Scientist: The target is bacterial S-adenosylmethionine decarboxylase proenzyme.

Target sequence: MTDRSHPPRPAGIVTAAHAQTPPPPPSRGSLSLVLGRHLLVDFTGCAPALLDDLEHVRVSLLEAVRRSGATIITHVFHQFSPQGITGVVVIAESHVAIHTWPEHGYAAVDIFTCSPTIRPEPVQECLREAFAAEQSHVALVERGI

Starting binder sequence: GKKEEYLEYLKRIARHTFYNFNLLYEYRMEEFKKRGFKDMQERLKRNRKIIIELLVKALKEEIEKAKQ

A model of the two together, with the target as the first chain:
Amino acid sequence: MTDRSHPPRPAGIVTAAHAQTPPPPPSRGSLSLVLGRHLLVDFTGCAPALLDDLEHVRVSLLEAVRRSGATIITHVFHQFSPQGITGVVVIAESHVAIHTWPEHGYAAVDIFTCSPTIRPEPVQECLREAFAAEQSHVALVERGI
Amino acid sequence: GKKEEYLEYLKRIARHTFYNFNLLYEYRMEEFKKRGFKDMQERLKRNRKIIIELLVKALKEEIEKAKQ
Repeated sequence: MTDRSHPPRPAGIVTAAHAQTPPPPPSRGSLSLVLGRHLLVDFTGCAPALLDDLEHVRVSLLEAVRRSGATIITHVFHQFSPQGITGVVVIAESHVAIHTWPEHGYAAVDIFTCSPTIRPEPVQECLREAFAAEQSHVALVERGI
Repeated sequence: GKKEEYLEYLKRIARHTFYNFNLLYEYRMEEFKKRGFKDMQERLKRNRKIIIELLVKALKEEIEKAKQ
């Protein structure tokens, strides 16, 4: 019986864990760093029960976002049947989204920020701890169109 | 005034939030598709509609509060 998140982390995530950089986004004709950055943070080997605990996921993400220096406008969280949570935290000129797959011990966190004052490292560090993740991986997707 | 500026700011935040949420959704879907993770694709697709409906409601509530 394999009740843990044994299906391995999405293969793309596993492959990128050693490089710490996914394939770069399609090249942009001109550099437009001011438009924003999309950070894709994946957590693998998480404790399934922590990923399916709606209040824990909500509190943990909101705290991580506050530590990043963001001002929260509003947030929504929803727990799906039979399991899994999606949440979105709307912050000034930005947002943070989370999707959890307890059955895979996997959480995907998507960070978009236009602000240089928002630091994504606290989100990665806080959530790795909160979800008891064995690994985390960050991919940067620059959006400059 | 300041109230009107804040209202326009909230509306801009809402547009940016939906646009960027959809952009990141498409990146995630494409990655899951390339790797053949069908169950993750289906979960993400199903979850998107519900979350967007909740976001619309939450952002409308913020805008209504700002009108007061």

Colleague: Every structure and outcome here is a computed prediction, not a measurement.

Scientist: Evaluate the effect on affinity of a binder mutant with alanine in place of Phe32, leucine in place of Met40, phenylalanine in place of Leu54 and methionine in place of Glu62.

Colleague: Predicted affinity decreases sharply, so the starting design remains the baseline. Ala32 loses the ring's packing against target Trp101 and Tyr106, and Leu40 keeps Trp101 but gives up His104 and Tyr106. The binder shifts, with Phe54 newly reaching target Ile13 and Met62 reaching Ile73. Uncovering the aromatic patch may outweigh those additions.

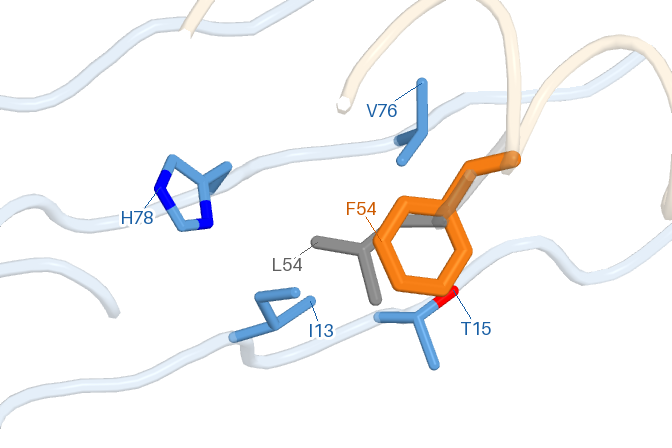
Phenylalanine in place of Leu54 near target Ile13, Val76 and His78, with the old side chain gray, the new one orange and target residues blue. In every panel, a dashed line is a polar contact in that particular model; the text goes by what most predictions agree on, which may be fewer bonds.

Scientist: Is the mutant with tyrosine in place of Arg12 and aspartate in place of Asn47 a stronger binder than the baseline?

Colleague: No, it is predicted to be about equivalent, and the baseline stays. Tyr12 finds target Pro26, where arginine had no stable partner, and Asp47 preserves the hydrogen bond to target Thr86. The pose shifts and binder Arg43 loses its salt bridge to target Glu103, so gains and losses may cancel.

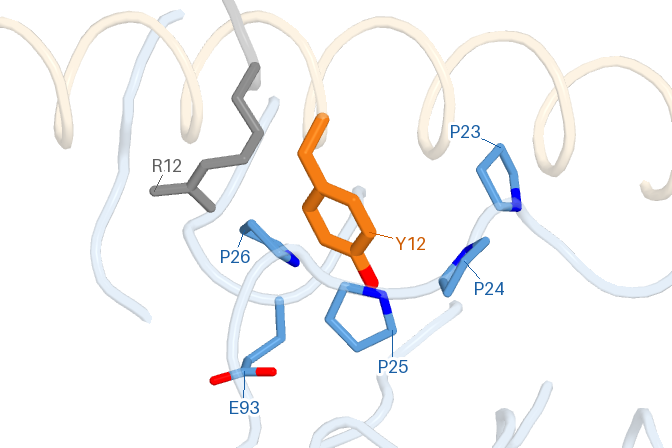
Tyrosine in place of Arg12, beside target Pro23 through Pro26 and Glu93.

Scientist: What happens to affinity with leucine in place of Phe32, phenylalanine in place of Arg43, valine in place of Leu44 and aspartate in place of Leu55?

Colleague: It falls steeply in the prediction, and none is kept. No reliable bound arrangement emerges, so the new contacts are unknown. Plausibly, losing the salt bridge to target Glu103 hurts, as does putting a charge where leucine lay against the target's nonpolar Val76 and Val88.

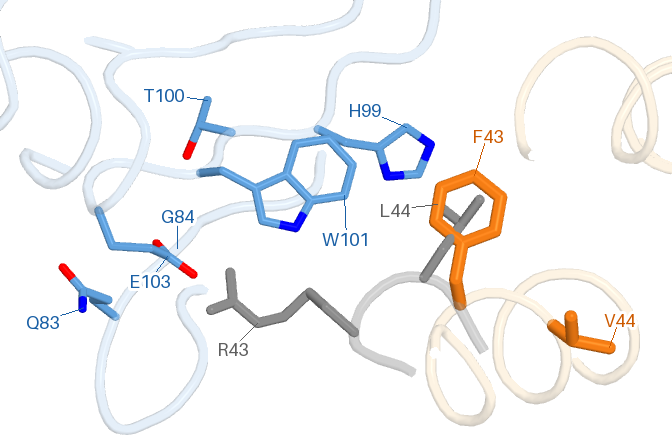
Phenylalanine in place of Arg43 and valine in place of Leu44, overlaid on the baseline pose near target His99, Trp101 and Glu103.

Scientist: Are glutamine in place of Phe37, phenylalanine in place of Ile51, asparagine in place of Leu54 and valine in place of Ala58 expected to enhance or reduce affinity?

Colleague: They are expected to reduce it, so the baseline stands. Phe51 leaves target Phe80 for Val76, Gly87 and Val88, while Asn54 trades packing on target Val76 and His78 for a hydrogen bond to His78. Val58 sits more snugly against the target, apparently without compensating, and position 37 stays unengaged.

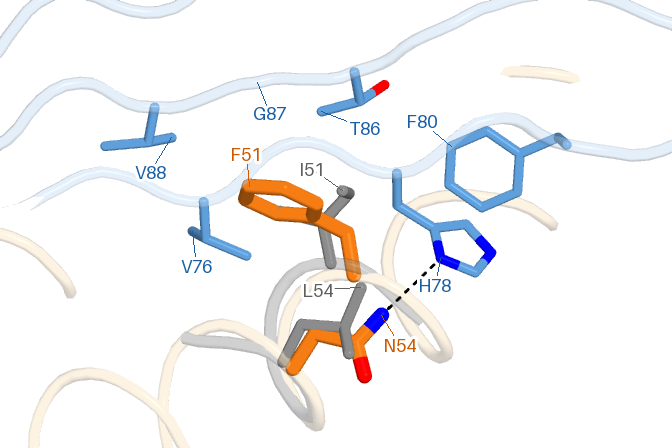
Phenylalanine in place of Ile51 and asparagine in place of Leu54 near target Val76, His78 and Phe80, with the old binder overlaid on the new pose.

Scientist: Evaluate lysine in place of Arg35, leucine in place of Asp39, and methionine in place of both Arg43 and Ile51.

Colleague: Predicted affinity decreases greatly, and the mutant is dropped. In a shifted pose, Met43 still touches target Trp101 but cannot reproduce arginine's salt bridge to Glu103 or hydrogen bond to the Gln83 backbone. Leu39 loses the hydrogen bond to target His104. This edge of the site seems to favor polar partners.

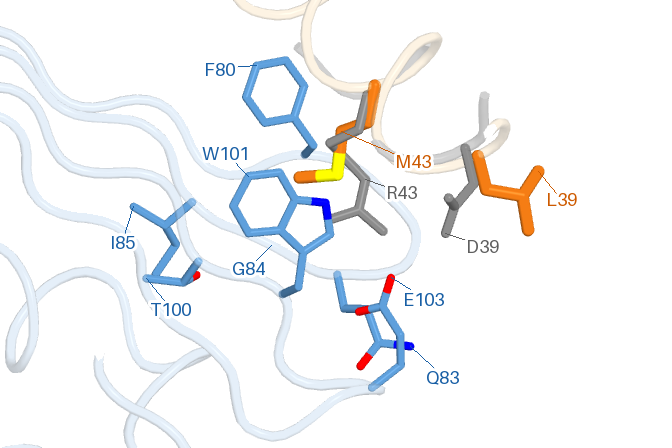
Methionine in place of Arg43 and leucine in place of Asp39, near target Gln83, Trp101 and Glu103.

Scientist: Is binding stronger with glutamate in place of Arg12, valine in place of Ile51, and asparagine in place of both Arg28 and Leu54?

Colleague: No, it is predicted to be weaker, leaving the baseline unchanged. Arg28 formed salt bridges with target Asp42 and Asp110, whereas the short, neutral Asn28 only grazes target His99. That is a likely cost, although the pose also shifts and Asn54 loses target His78. Val51 keeps isoleucine's partners.

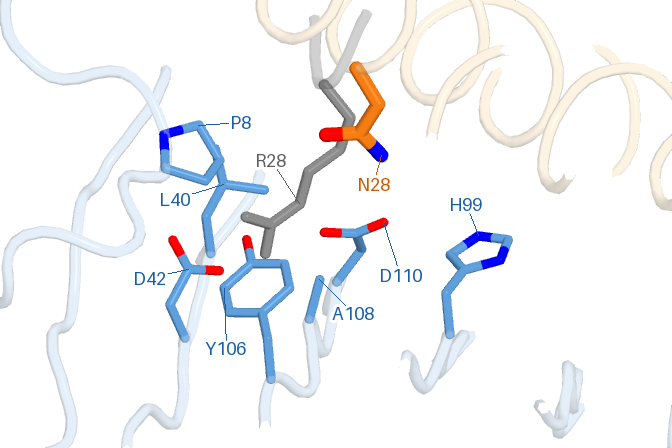
Asparagine in place of Arg28, near target Asp42, His99 and Asp110.

Scientist: What do leucine in place of Phe21 and glycine in place of Glu62 do to affinity?

Colleague: They lower predicted affinity, and neither is kept. Leu21 still meets target Val88, but Gly62 loses target Thr74, and the shifted binder's Leu59 leaves target Val90. Glycine's flexibility may also loosen the second helix.

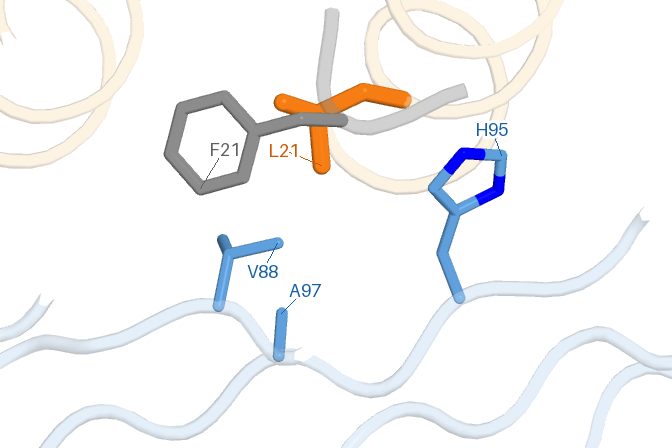
Leucine in place of Phe21, near target Val88, His95 and Ala97.

Scientist: Is alanine in place of Leu44, with methionine in place of Ile51, expected to be affinity-enhancing or affinity-reducing?

Colleague: It is expected to be reducing, so the baseline holds. Ala44 no longer reaches target His99, although binder Tyr25 picks up that contact. Met51 spreads onto target Val76 while binder Leu55 loses it. The rearranged packing may not make up for the space alanine leaves.

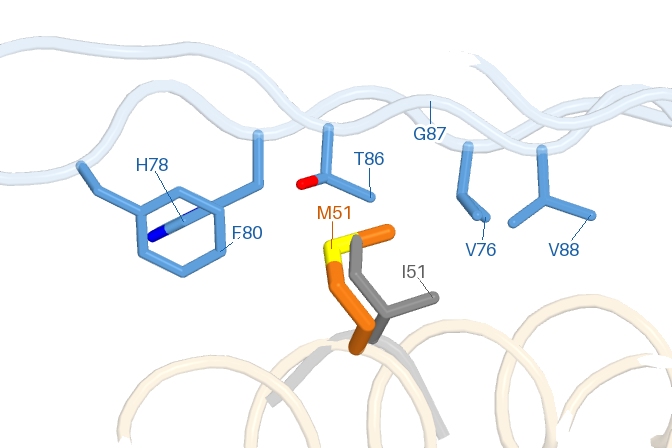
Methionine in place of Ile51, near target Val76, Phe80 and Thr86.

Scientist: Evaluate the effect of tyrosine in place of Phe21 and serine in place of Leu24.

Colleague: Predicted affinity increases, and this mutant becomes the baseline. Tyr21 keeps target Val88 and adds His95. Ser24 gives up leucine's contact with target His38, stays against Asp110 and hydrogen-bonds to His95. Nearby, binder Asn20 gains a hydrogen bond to target Ser94, and binder Leu23 and Tyr27 settle against target Phe112 and His38, respectively. Hydroxyl groups may suit this partly polar surface, though neither substitution is tested alone.

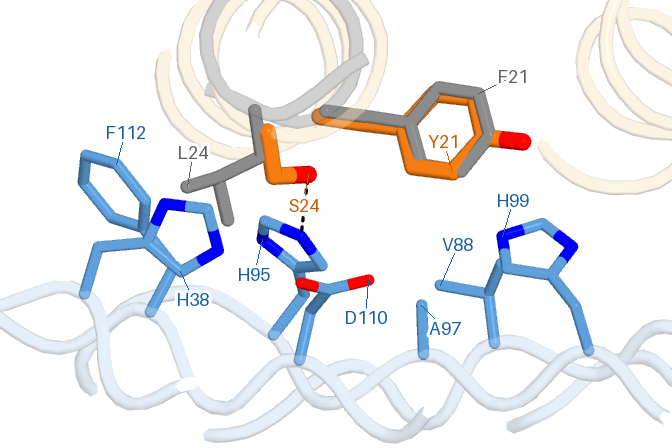
Serine in place of Leu24 and tyrosine in place of Phe21, near target Val88, His95 and Asp110.

Scientist: Is a mutant with leucine in place of Phe37, isoleucine in place of Met40, histidine in place of Leu44 and threonine in place of Ile51 stronger than that baseline?

Colleague: Yes, it is predicted to be stronger, and all four carry forward. His44 keeps target His99 and adds Trp101, while Ile40 preserves methionine's contacts with target Trp101, His104 and Tyr106. A ring at 44 may fit well among these aromatic neighbors. The contacts explain the gain only partly, since Leu37 has no stable partner, Thr51 loses target Phe80, and hydrogen bonds to target His95 and Thr86 disappear.

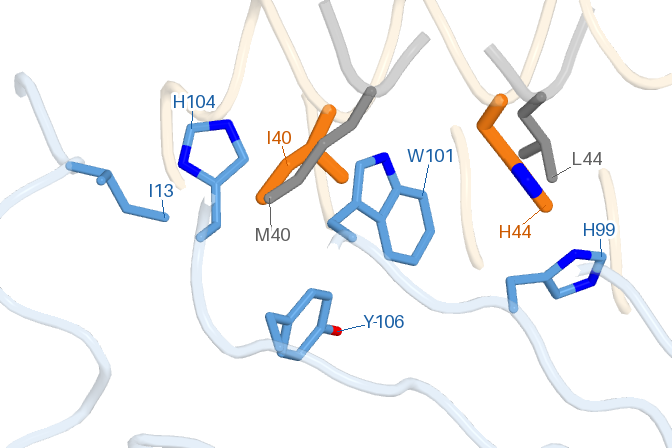
Isoleucine in place of Met40 and histidine in place of Leu44, near target His99, Trp101, His104 and Tyr106.

Scientist: What do tyrosine in place of Gly36 and threonine in place of His44 do to affinity?

Colleague: They lower it drastically in the prediction and are discarded. The mutant cannot be placed on the target with confidence. Threonine may be too short to span target His99 and Trp101 as histidine did, and Gly36, despite having no lasting target contact, may let the binder's loop turn in a way tyrosine resists.

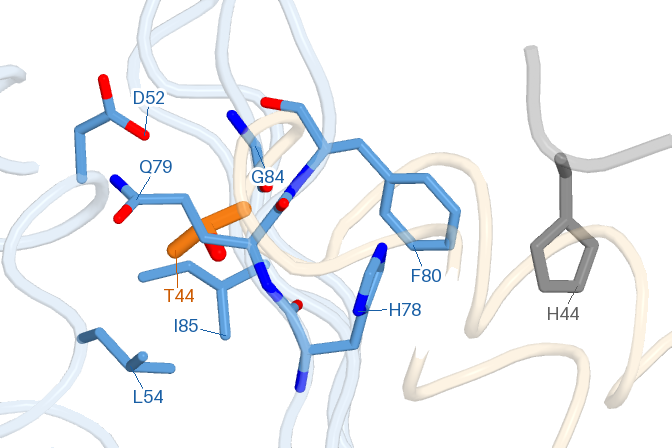
Threonine in place of His44, overlaid on the baseline pose, with target His78, Phe80 and Ile85 drawn.

Scientist: Should glutamate in place of Leu23, tryptophan in place of Phe32, histidine in place of Arg48 and threonine in place of Ile50 enhance or reduce affinity?

Colleague: They are expected to enhance it, giving a new baseline. Glu23 exchanges packing on target Phe112 for a salt bridge with Arg143. Trp32 still lies against target Trp101 and Tyr106, and adds a hydrogen bond to Tyr106. Either could drive the gain, which seems less likely to come from position 48, still unengaged, or Thr50, which keeps target Phe80 but loses His78.

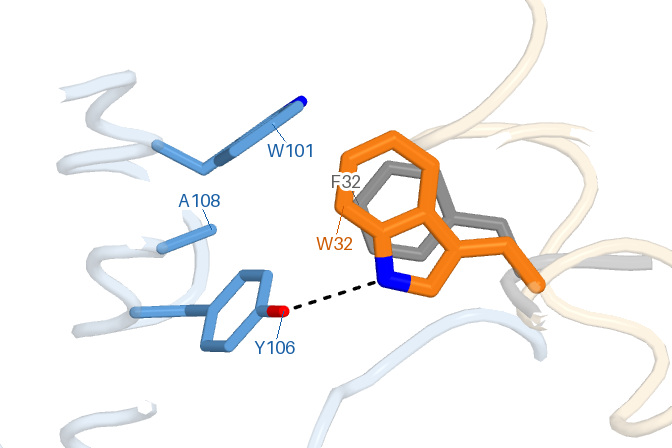
Tryptophan in place of Phe32, near target Trp101, Tyr106 and Ala108.

Scientist: Evaluate methionine in place of Asn20, isoleucine in place of Asp39, serine in place of His44 and tyrosine in place of Leu55.

Colleague: Computed affinity decreases sharply, so the baseline stays. Met20 forfeits the hydrogen bond to target Ser94. Ser44 only brushes target Trp101, and both it and binder Tyr21 lose target His99. These losses apparently outweigh the new packing of Ile39 on target Ile13 and Tyr55 on target Val90.

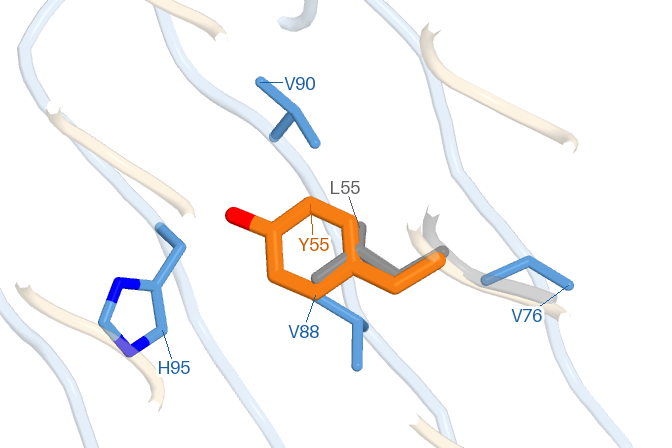
Tyrosine in place of Leu55, near target Val76, Val88 and Val90.

Scientist: Is binding stronger with isoleucine in place of Arg28, valine in place of both Ile40 and His44, and serine in place of Ala58?

Colleague: No, it is modelled as far weaker, and nothing carries forward. Ile28 touches target His38 and Asp110 but cannot form arginine's salt bridges. Val44 keeps histidine's partners, while Val40 loses target His104 and Tyr106. A new hydrogen bond from Ser58 to target Thr74 seems poor compensation.

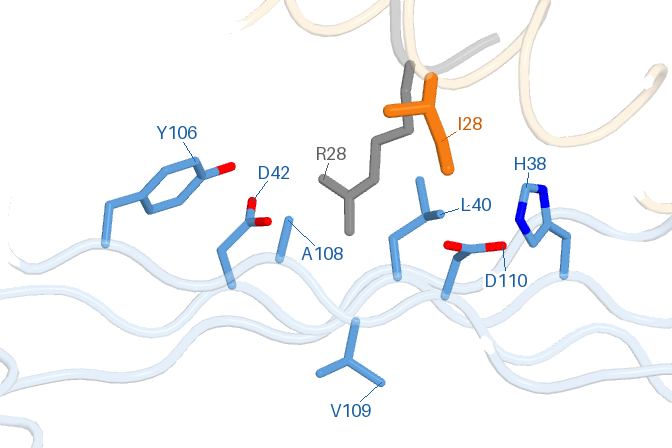
Isoleucine in place of Arg28, near target His38, Asp42 and Asp110.

Scientist: What happens to affinity with alanine in place of Ser24, lysine in place of Arg28, threonine in place of Ile40 and proline in place of Leu54?

Colleague: Predicted affinity drops a long way, and the baseline holds. The pose shifts, with Ala24 resting on target Asp110. Lys28 also pairs with that aspartate but misses target Asp42 and the Val109 backbone, suggesting that arginine's branched tip matters beyond its charge. Thr40 retains only target Trp101, and Pro54 loses most of leucine's packing and may distort the helix.

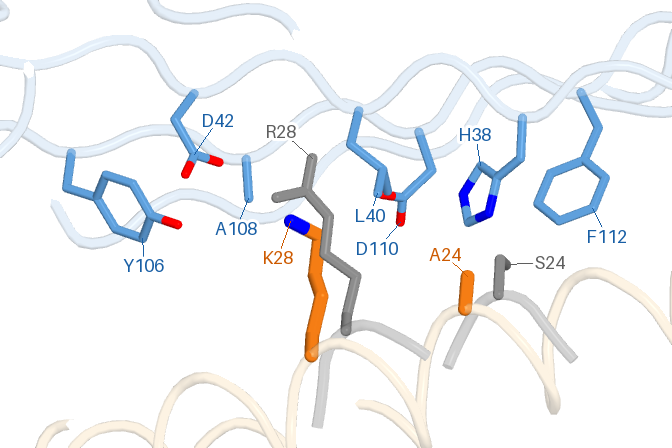
Lysine in place of Arg28 and alanine in place of Ser24, near target His38, Asp42 and Asp110.

Scientist: Are alanine in place of Leu10, valine in place of Ile13, asparagine in place of Ser24 and valine in place of Leu37 expected to be affinity-enhancing or affinity-reducing?

Colleague: They are expected to be strongly reducing and are not kept. The binder adopts a different pose. Val13 moves from target Ala92 to His95, Val37 leaves target Gly12 and Val14 for His104, and Ala10 loses a faint contact. Asn24 hydrogen-bonds to target His38, which serine only skimmed. Its extra bulk, with trimmed side chains elsewhere, may favor a poorer fit.

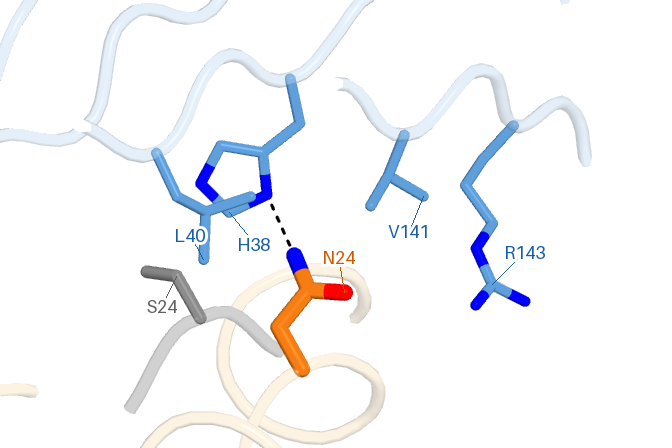
Asparagine in place of Ser24 near target His38 and Leu40, with the old binder overlaid on the new pose.

Scientist: Which design is best overall?

Colleague: The current baseline, which carries Tyr21, Glu23, Ser24, Trp32, Leu37, Ile40, His44, His48, Thr50 and Thr51. It is predicted to bind far better than the start, with a confidently modelled interface.

Final sequence: GKKEEYLEYLKRIARHTFYNYNESYEYRMEEWKKRGLKDIQERHKRNHKTTIELLVKALKEEIEKAKQ

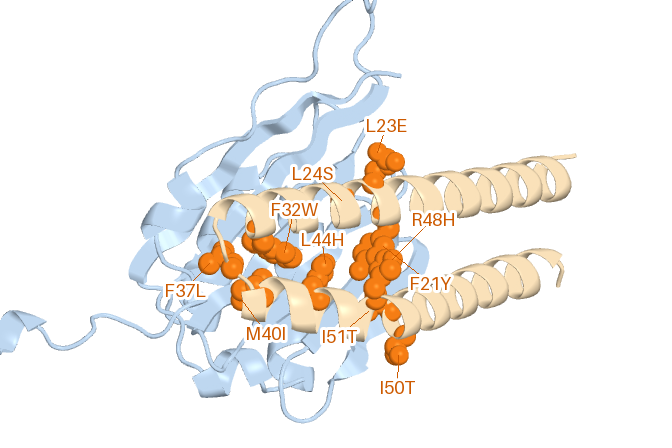
The final complex, with the target pale blue, the binder pale orange and side chains that differ from the start as orange spheres.

Scientist: What does this target want from a binder?

Colleague: The substitutions come in groups, so individual preferences are inferences. The predictions favor charged anchors on the binder: Arg28 for target Asp42 and Asp110, Arg43 for target Glu103 and nearby backbone, and Glu23 for target Arg143. They also favor covering the target's His99, Trp101, His104 and Tyr106 with a large aromatic at 32, isoleucine or methionine at 40, and histidine at 44. Tyrosine at 21 with serine at 24 suits the area around target His95, while leucines at 54, 55 and 59 cover target Val76, Val88 and Val90.

The predictions disfavor replacing either arginine, shrinking positions 32, 40 or 44, putting polar residues at 54 or 55, and introducing proline or glycine into the second helix. New contacts elsewhere do not appear to repay those losses.